The target was a DUF924 domain-containing protein from Pseudomonadota. Its site was mostly helical, with aliphatic and aromatic side chains lying among polar and charged ones.

Target sequence: MAAYEDARADKMEQWKQQPESALALAILFDQFPRNMFRGSPRSFESDGLARDVAAQALDHDFDRQLSPEQRQFFYLPFMHSENLNDQKRCVDLYEKLGDEFASDFARQHHDIIERFGRFPHRNQVLGRDTTLEEAEFLKDHAGF

Starting nanobody sequence: EVQLVESGGGLVQAGGSLRLSCVASGITIGDAILAWYRQPPGNERDWVATIVNEKILYADSVKGRFTVSRDNAKNTLYLQMNSLEPEDTATYYCWDIQRDIWGQGTLVTVSS

Predicted complex (target, then binder):
Amino acid sequence: MAAYEDARADKMEQWKQQPESALALAILFDQFPRNMFRGSPRSFESDGLARDVAAQALDHDFDRQLSPEQRQFFYLPFMHSENLNDQKRCVDLYEKLGDEFASDFARQHHDIIERFGRFPHRNQVLGRDTTLEEAEFLKDHAGF
Amino acid sequence: EVQLVESGGGLVQAGGSLRLSCVASGITIGDAILAWYRQPPGNERDWVATIVNEKILYADSVKGRFTVSRDNAKNTLYLQMNSLEPEDTATYYCWDIQRDIWGQGTLVTVSS
């Protein structure tokens, strides 16, 4: 916990300056909370920090210095965003990667945010009331 | 099928050393993004170190005392732990980040 909390407090700023360390930091913010705090709003608490690291890394073309499988972890923070512009960015990034399955997955996330402005799957965990349209959607989309 | 199996944990006196192993099957360890995590008794898991390609990043609390290495011939990731302190007591886990697969962990107990 101390290492994760140190990163959240911006104590690891120098990690953003190289591709491998920036990737590790993005993973720490995007993936670690989802694994450790499953079923809690804390699962999403560092998503903004993950996007910030990823955006800075992309400004320096760090993703291109990594394998296609590794670079996707710079793109996942945008796929997890409830902001439509971030979703559009994510689709563009995955389409340039050239993996049709991953691109289709990114488009599915984009389409959900375009339609609802949020991920209905998160409503229960975040204490948000599910609309009738979202409830109908969830019948056919139990999760990813 | 990908599996990660940690071993090498045990009881050690403060100031002592242990080497943990994470043996992988179903992947080539040299191509993987791997991490060591630890869970102290009664607490949540916390990050120890991550290896991406040839770059190894450490949490400040272990930097200089812990060393990650890998042996591609044995498909094994190592965590060499020196100058152990009671605060290092935890179950240590190996994590394949790309596949989101964890080992079952190995317990390290550091007595004062």

All structures and outcomes described here came from computation, not measurement. Each variant was built on the current lead, the best design so far, beginning with this nanobody.

## Variant 1

Taken together, leucine 57 to glycine and aspartate 100 to glutamine were predicted to weaken binding greatly. In CDR2, Leu57 had rested against target Trp15, Ser21 and Ala24, while Asp100 in CDR3 grazed target Asn35. No reliable complex emerged, perhaps because glycine left that patch uncovered, though either edit could have been responsible.

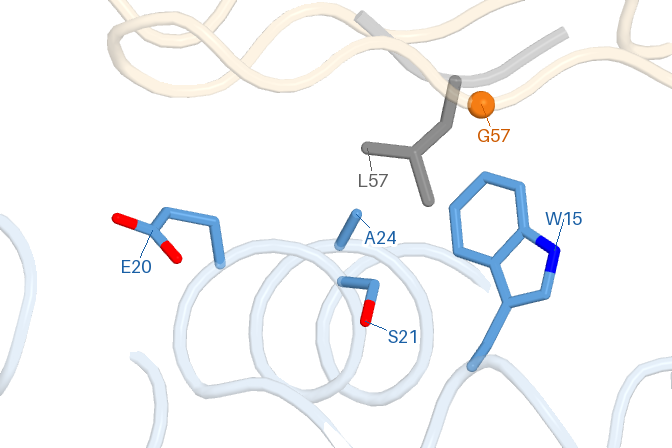
Leucine 57 to glycine, with the old residue gray, the new orange, and target Trp15, Glu20, Ser21 and Ala24 blue. In every panel, a dashed line is a polar contact in that particular model; the description keeps to bonds found in a majority of the models.

## Variant 2

With lysine 55 to histidine and glutamine 98 to leucine, the nanobody was expected to bind far less readily. Lys55 in CDR2 had hydrogen-bonded to target Gln18 and lain against Glu20; Gln98 in CDR3 had touched target Phe73. Docking became uncertain, with histidine's shorter reach one possible cause.

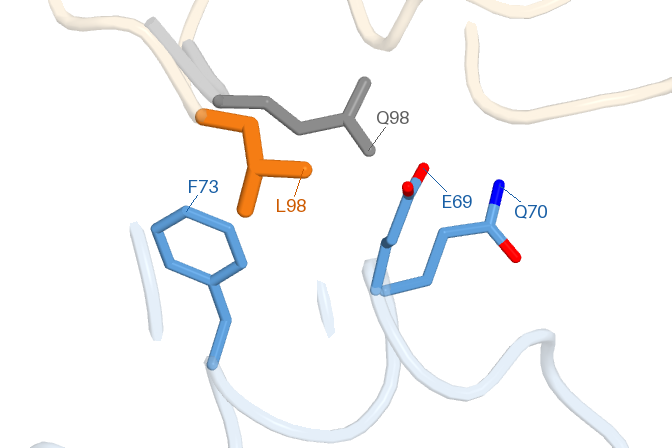
Glutamine 98 to leucine, overlaid on the earlier pose near target Glu69, Gln70 and Phe73.

## Variant 3

Here valine 52 to asparagine and aspartate 100 to glutamine sharply lowered predicted binding. Val52 in CDR2 had leaned on target Glu20. A polar amide may have suited that spot poorly, but the variant had no dependable pose and the edits were not separated.

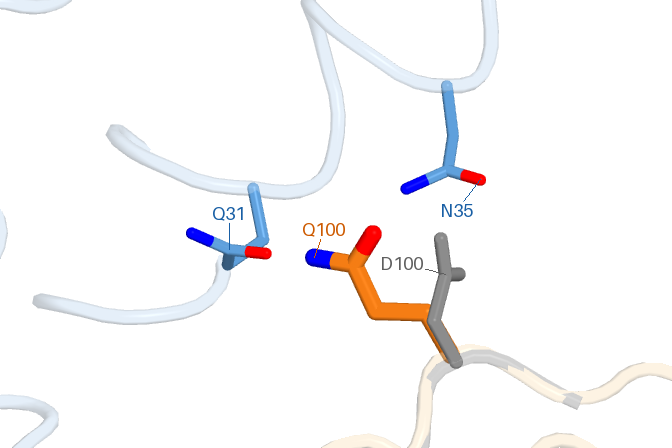
Aspartate 100 to glutamine, overlaid on the earlier pose near target Gln31 and Asn35.

## Variant 4

The edits were leucine 57 to tyrosine and tryptophan 95 to phenylalanine, and computed binding declined steeply. Tyrosine may have crowded leucine's place beside target Trp15, or the smaller ring in CDR3 may have lost Trp95's contact with target Gln31. The model was too uncertain to tell.

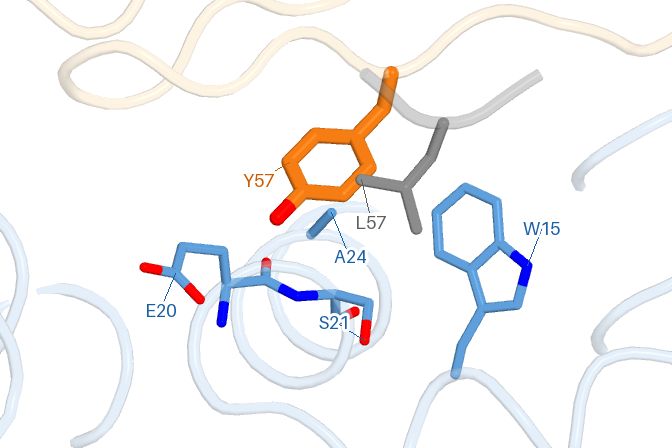
Leucine 57 to tyrosine beside target Trp15, Glu20, Ser21 and Ala24.

## Variant 5

Following asparagine 53 to threonine, the target was predicted to be bound far worse. Asn53 in CDR2 had hydrogen-bonded to target Gln70, and this edit alone left no convincing complex. Shorter, branched threonine probably could not reproduce the amide's geometry.

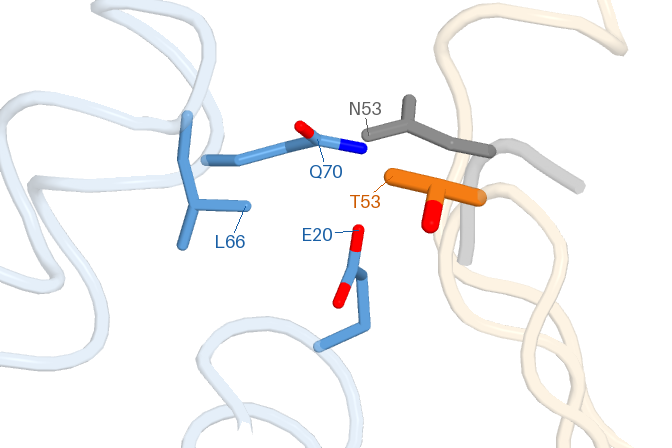
Asparagine 53 to threonine near target Glu20, Leu66 and Gln70.

## Variant 6

Combined, leucine 57 to tyrosine and glutamine 98 to leucine gave much looser modelled binding. The original residues had met target Trp15 and Phe73, respectively; their replacements could not be placed reliably. Both edits had appeared in other poor pairs, but neither was tried alone.

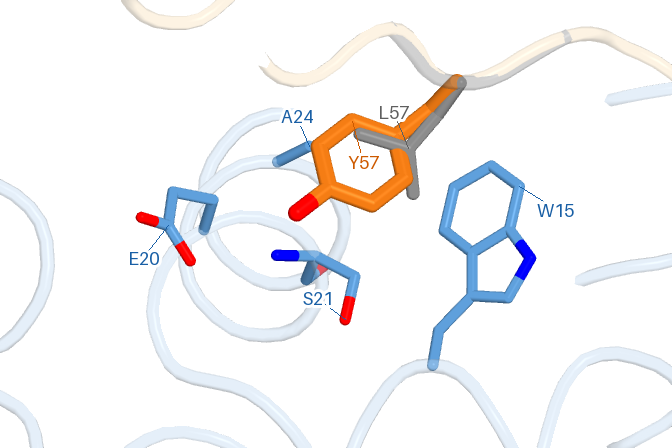
Leucine 57 to tyrosine, overlaid on the earlier pose near target Trp15, Glu20, Ser21 and Ala24.

## Variant 7

Carrying isoleucine 97 to proline, the nanobody was expected to bind more readily, and it became the current lead. Ile97 in CDR3 had contacted target Ile27 and Phe73. Proline kept only Ile27 in this model, but binder Trp95 now reached Ile27 too. The compact, rigid ring may have settled the loop against this hydrophobic patch.

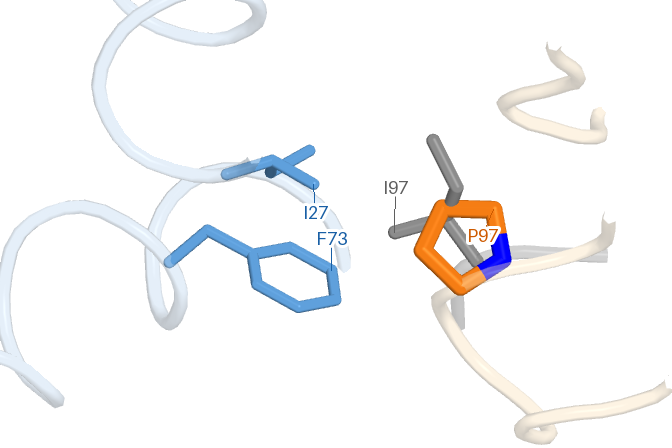
Isoleucine 97 to proline beside target Ile27 and Phe73.

## Variant 8

Here aspartate 31 to lysine and asparagine 53 to histidine greatly reduced predicted binding. Asp31 in CDR1 had only brushed target Gln70, the hydrogen-bond partner of binder Asn53. No trustworthy pose remained. Losing the amide was a plausible cause, as in variant 5, though the charge reversal may have contributed.

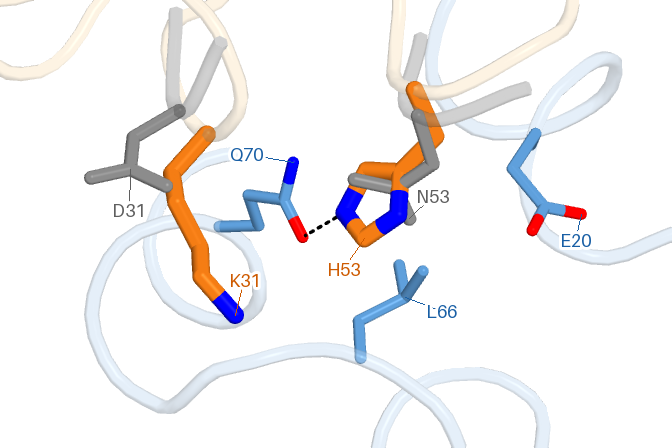
Asparagine 53 to histidine and aspartate 31 to lysine near target Glu20, Leu66 and Gln70.

## Variant 9

The edit was lysine 55 to methionine, and the outcome was a large decline in computed binding. Methionine has similar length but can neither donate lysine's hydrogen bond to target Gln18 nor complement the charge of target Glu20. The unsettled docking suggested that lysine's charged tip mattered.

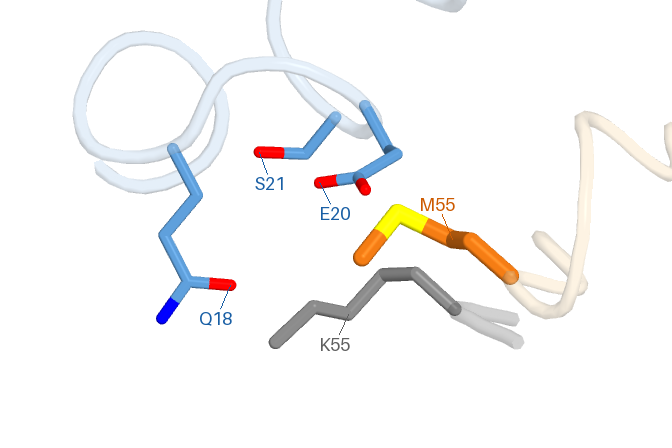
Lysine 55 to methionine near target Gln18, Glu20 and Ser21.

## Variant 10

After isoleucine 33 to histidine, predicted binding was far worse than the current lead's. Ile33 in CDR1 had nestled among target Leu23, Ile27, Gln70 and Phe73. A polar ring probably fitted this largely nonpolar surface badly, and no clear binding mode was found.

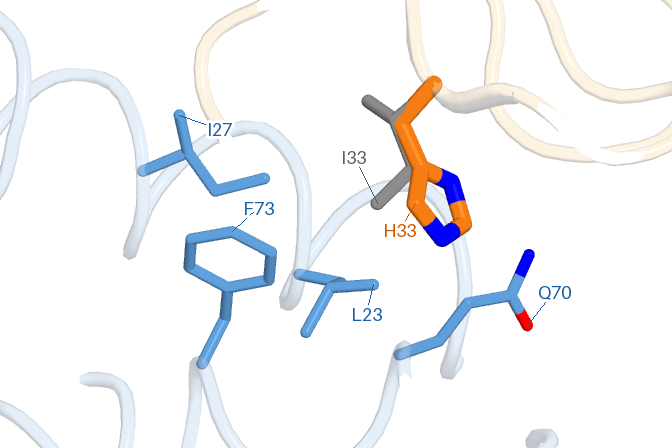
Isoleucine 33 to histidine, overlaid on the earlier pose near target Leu23, Ile27, Gln70 and Phe73.

## Variant 11

Taken alone, leucine 57 to valine was predicted to tighten binding, and it joined Pro97 in the current lead. Valine touched target Trp15, Ser21 and Ala24 just as leucine had, so the contacts did not explain the gain. A smaller, less flexible hydrophobic side chain may have fitted more easily.

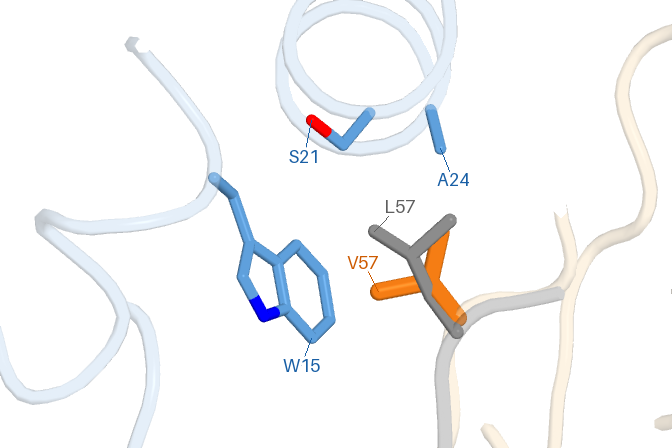
Leucine 57 to valine beside target Trp15, Ser21 and Ala24.

## Variant 12

With isoleucine 33 to proline and aspartate 100 to asparagine, the nanobody was expected to bind more readily, and both edits were kept. Pro33 gave up target Leu23 but retained Ile27, Gln70 and Phe73. Asn100, whose amide can donate as well as accept, turned a glancing contact with target Asn35 into a hydrogen bond, and binder Trp95 also met that residue. Neither edit could be credited separately.

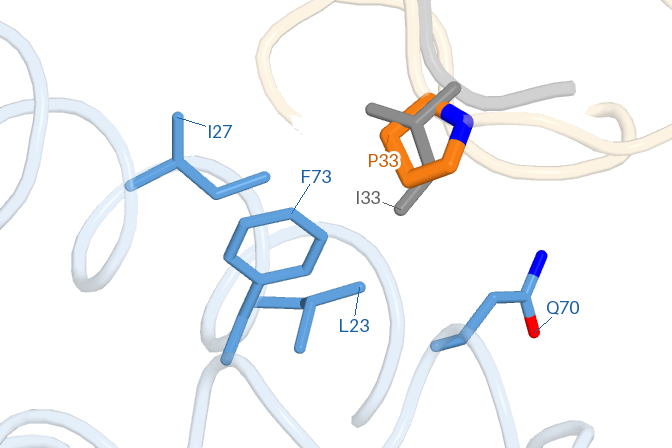
Isoleucine 33 to proline near target Leu23, Ile27, Gln70 and Phe73.

## Variant 13

Here lysine 55 to tyrosine lowered modelled binding drastically and left the pose in doubt. In the current lead, Lys55 lay against target Glu20 without bonding to Gln18, hinting that its charge mattered even apart from that hydrogen bond.

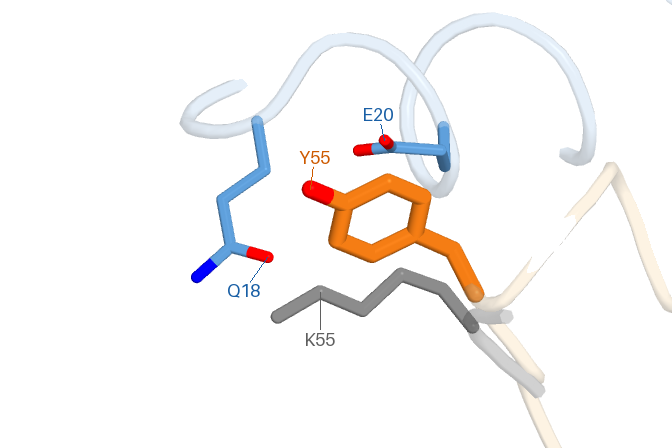
Lysine 55 to tyrosine, overlaid on the earlier pose near target Gln18 and Glu20.

## Variant 14

The edits were aspartate 31 to glycine and valine 57 to isoleucine, and predicted binding fell steeply. Yet Gly31 kept the backbone hydrogen bond that Asp31 by then made to target Gln70, Ile57 kept valine's partners, and binder Gln98 gained contact with target Glu69. These contacts did not account for the decline.

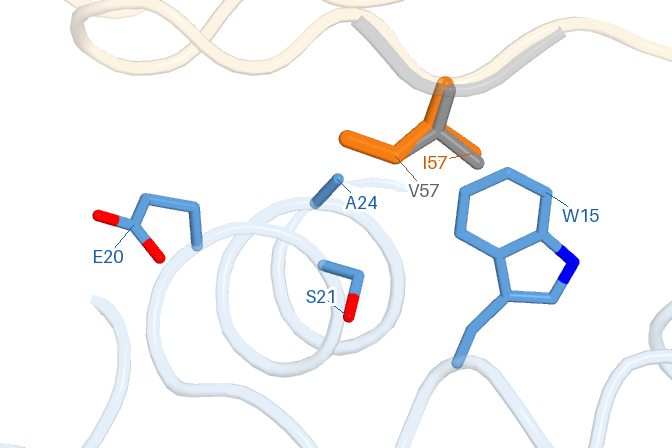
Valine 57 to isoleucine beside target Trp15, Glu20, Ser21 and Ala24.

## Variant 15

Following proline 97 to asparagine, the target was expected to be bound much more weakly. Pro97 had by then touched both target Ile27 and Phe73, whereas asparagine yielded no credible complex. Since isoleucine had also supported docking, the position appeared to need a nonpolar side chain.

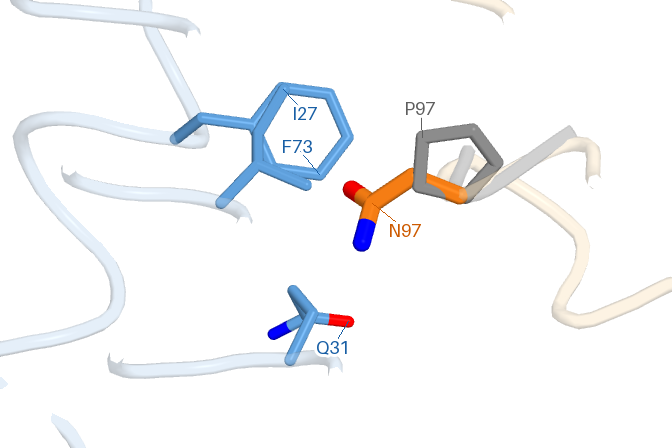
Proline 97 to asparagine, overlaid on the earlier pose near target Ile27, Gln31 and Phe73.

## Variant 16

Together, isoleucine 56 to valine and tyrosine 58 to proline were predicted to tighten binding, and both CDR2 edits entered the current lead. Pro58 sat against target Trp15, which tyrosine had only skimmed, and Val56 grazed it where isoleucine had lacked a steady contact. Binder Trp47 lost Trp15, but Val52 gained target Ala24, and Asp31 gained a hydrogen bond to target Ser67 and packing against Gln70. The pair may have subtly reseated the nanobody.

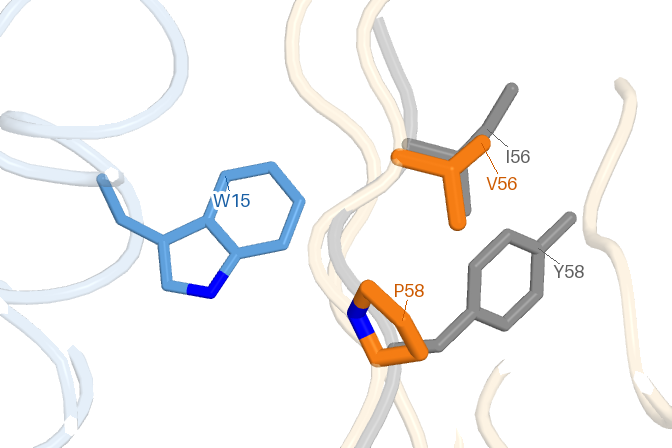
Tyrosine 58 to proline and isoleucine 56 to valine beside target Trp15.

## Variant 17

Bearing proline 33 to serine and arginine 99 to lysine, the nanobody was expected to bind far less readily, and its placement was unreliable. Pro33 had covered target Ile27, Gln70 and Phe73, while Arg99 in CDR3 had no lasting target partner. Lost nonpolar packing at position 33 was the likelier, though unproven, cause.

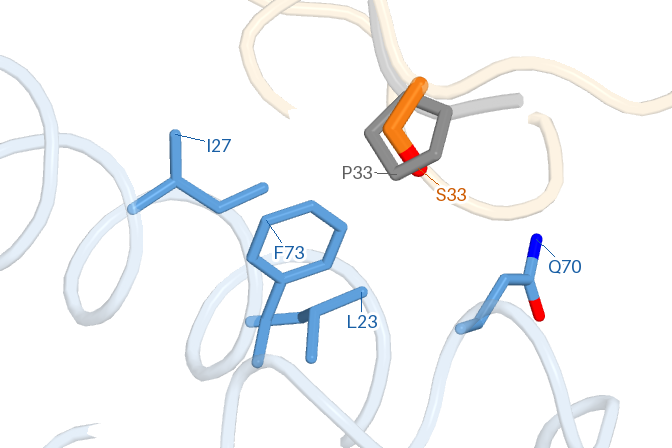
Proline 33 to serine, overlaid on the earlier pose near target Leu23, Ile27, Gln70 and Phe73.

## Variant 18

Here valine 52 to threonine and valine 57 to alanine sharply lowered computed binding. Val52 had lain against target Glu20, Leu23 and Ala24, and Val57 against target Trp15, Ser21 and Ala24. Burying a hydroxyl, opening a gap, or both may explain why no firm pose emerged.

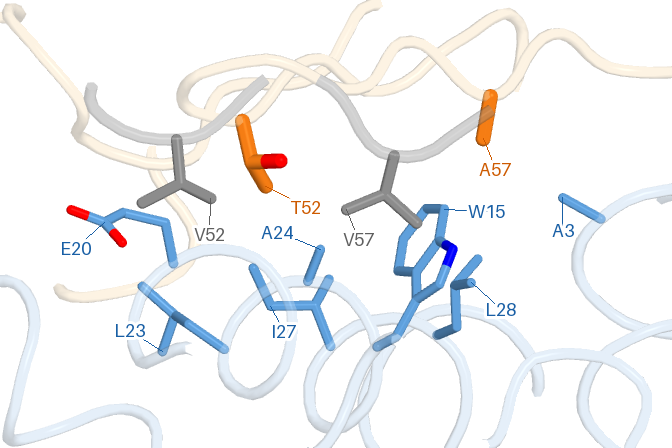
Valine 52 to threonine and valine 57 to alanine, with target residues including Trp15, Glu20, Leu23 and Ala24.

## The resulting design

Variant 16 was the best overall, with predicted binding far better than the starting nanobody's. It carried Pro33, Val56, Val57, Pro58, Pro97 and Asn100.

Final sequence: EVQLVESGGGLVQAGGSLRLSCVASGITIGDAPLAWYRQPPGNERDWVATIVNEKVVPADSVKGRFTVSRDNAKNTLYLQMNSLEPEDTATYYCWDPQRNIWGQGTLVTVSS

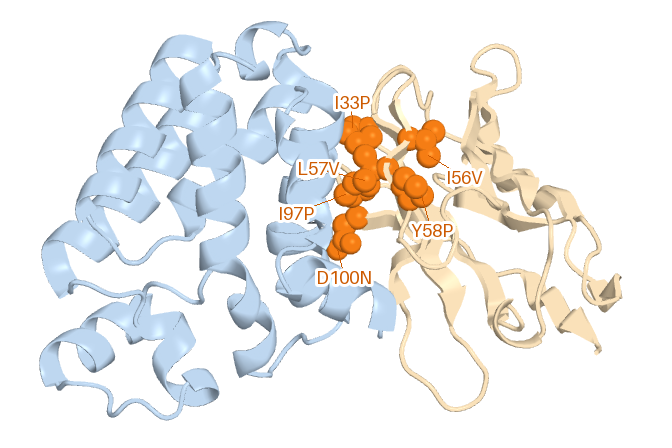
The final complex, with the target pale blue, the binder pale orange, and side chains differing from the start as orange spheres.

The predictions favored compact, nonpolar binder residues on two patches: prolines at 33 and 97 against target Ile27 and Phe73, and Val52, Val57 and Pro58 along the surface spanning target Trp15 to Ala24. Around these they favored specific polar partners: Lys55 for target Gln18 and Glu20, Asn53 for target Gln70 and, less certainly, Asp31 for target Ser67 and Asn100 for target Asn35. Of the retained edits, only Pro97 and Val57 were shown to help predicted binding individually.

Binder Trp95 also lay across target Ile27, Gln31 and Asn35. The framework, never edited, supplied further contacts: Asp46 hydrogen-bonded to the target's N-terminal backbone, while Tyr37, Trp47 and Trp102 met target Phe32, Leu28 and Met36, respectively.

The predictions argued against polar residues at binder positions 33 and 97, removing the charge at 55, and replacing the amide at 53. On the weaker evidence of paired edits, they also discouraged polarity at 52 and either tiny or aromatic side chains at 57.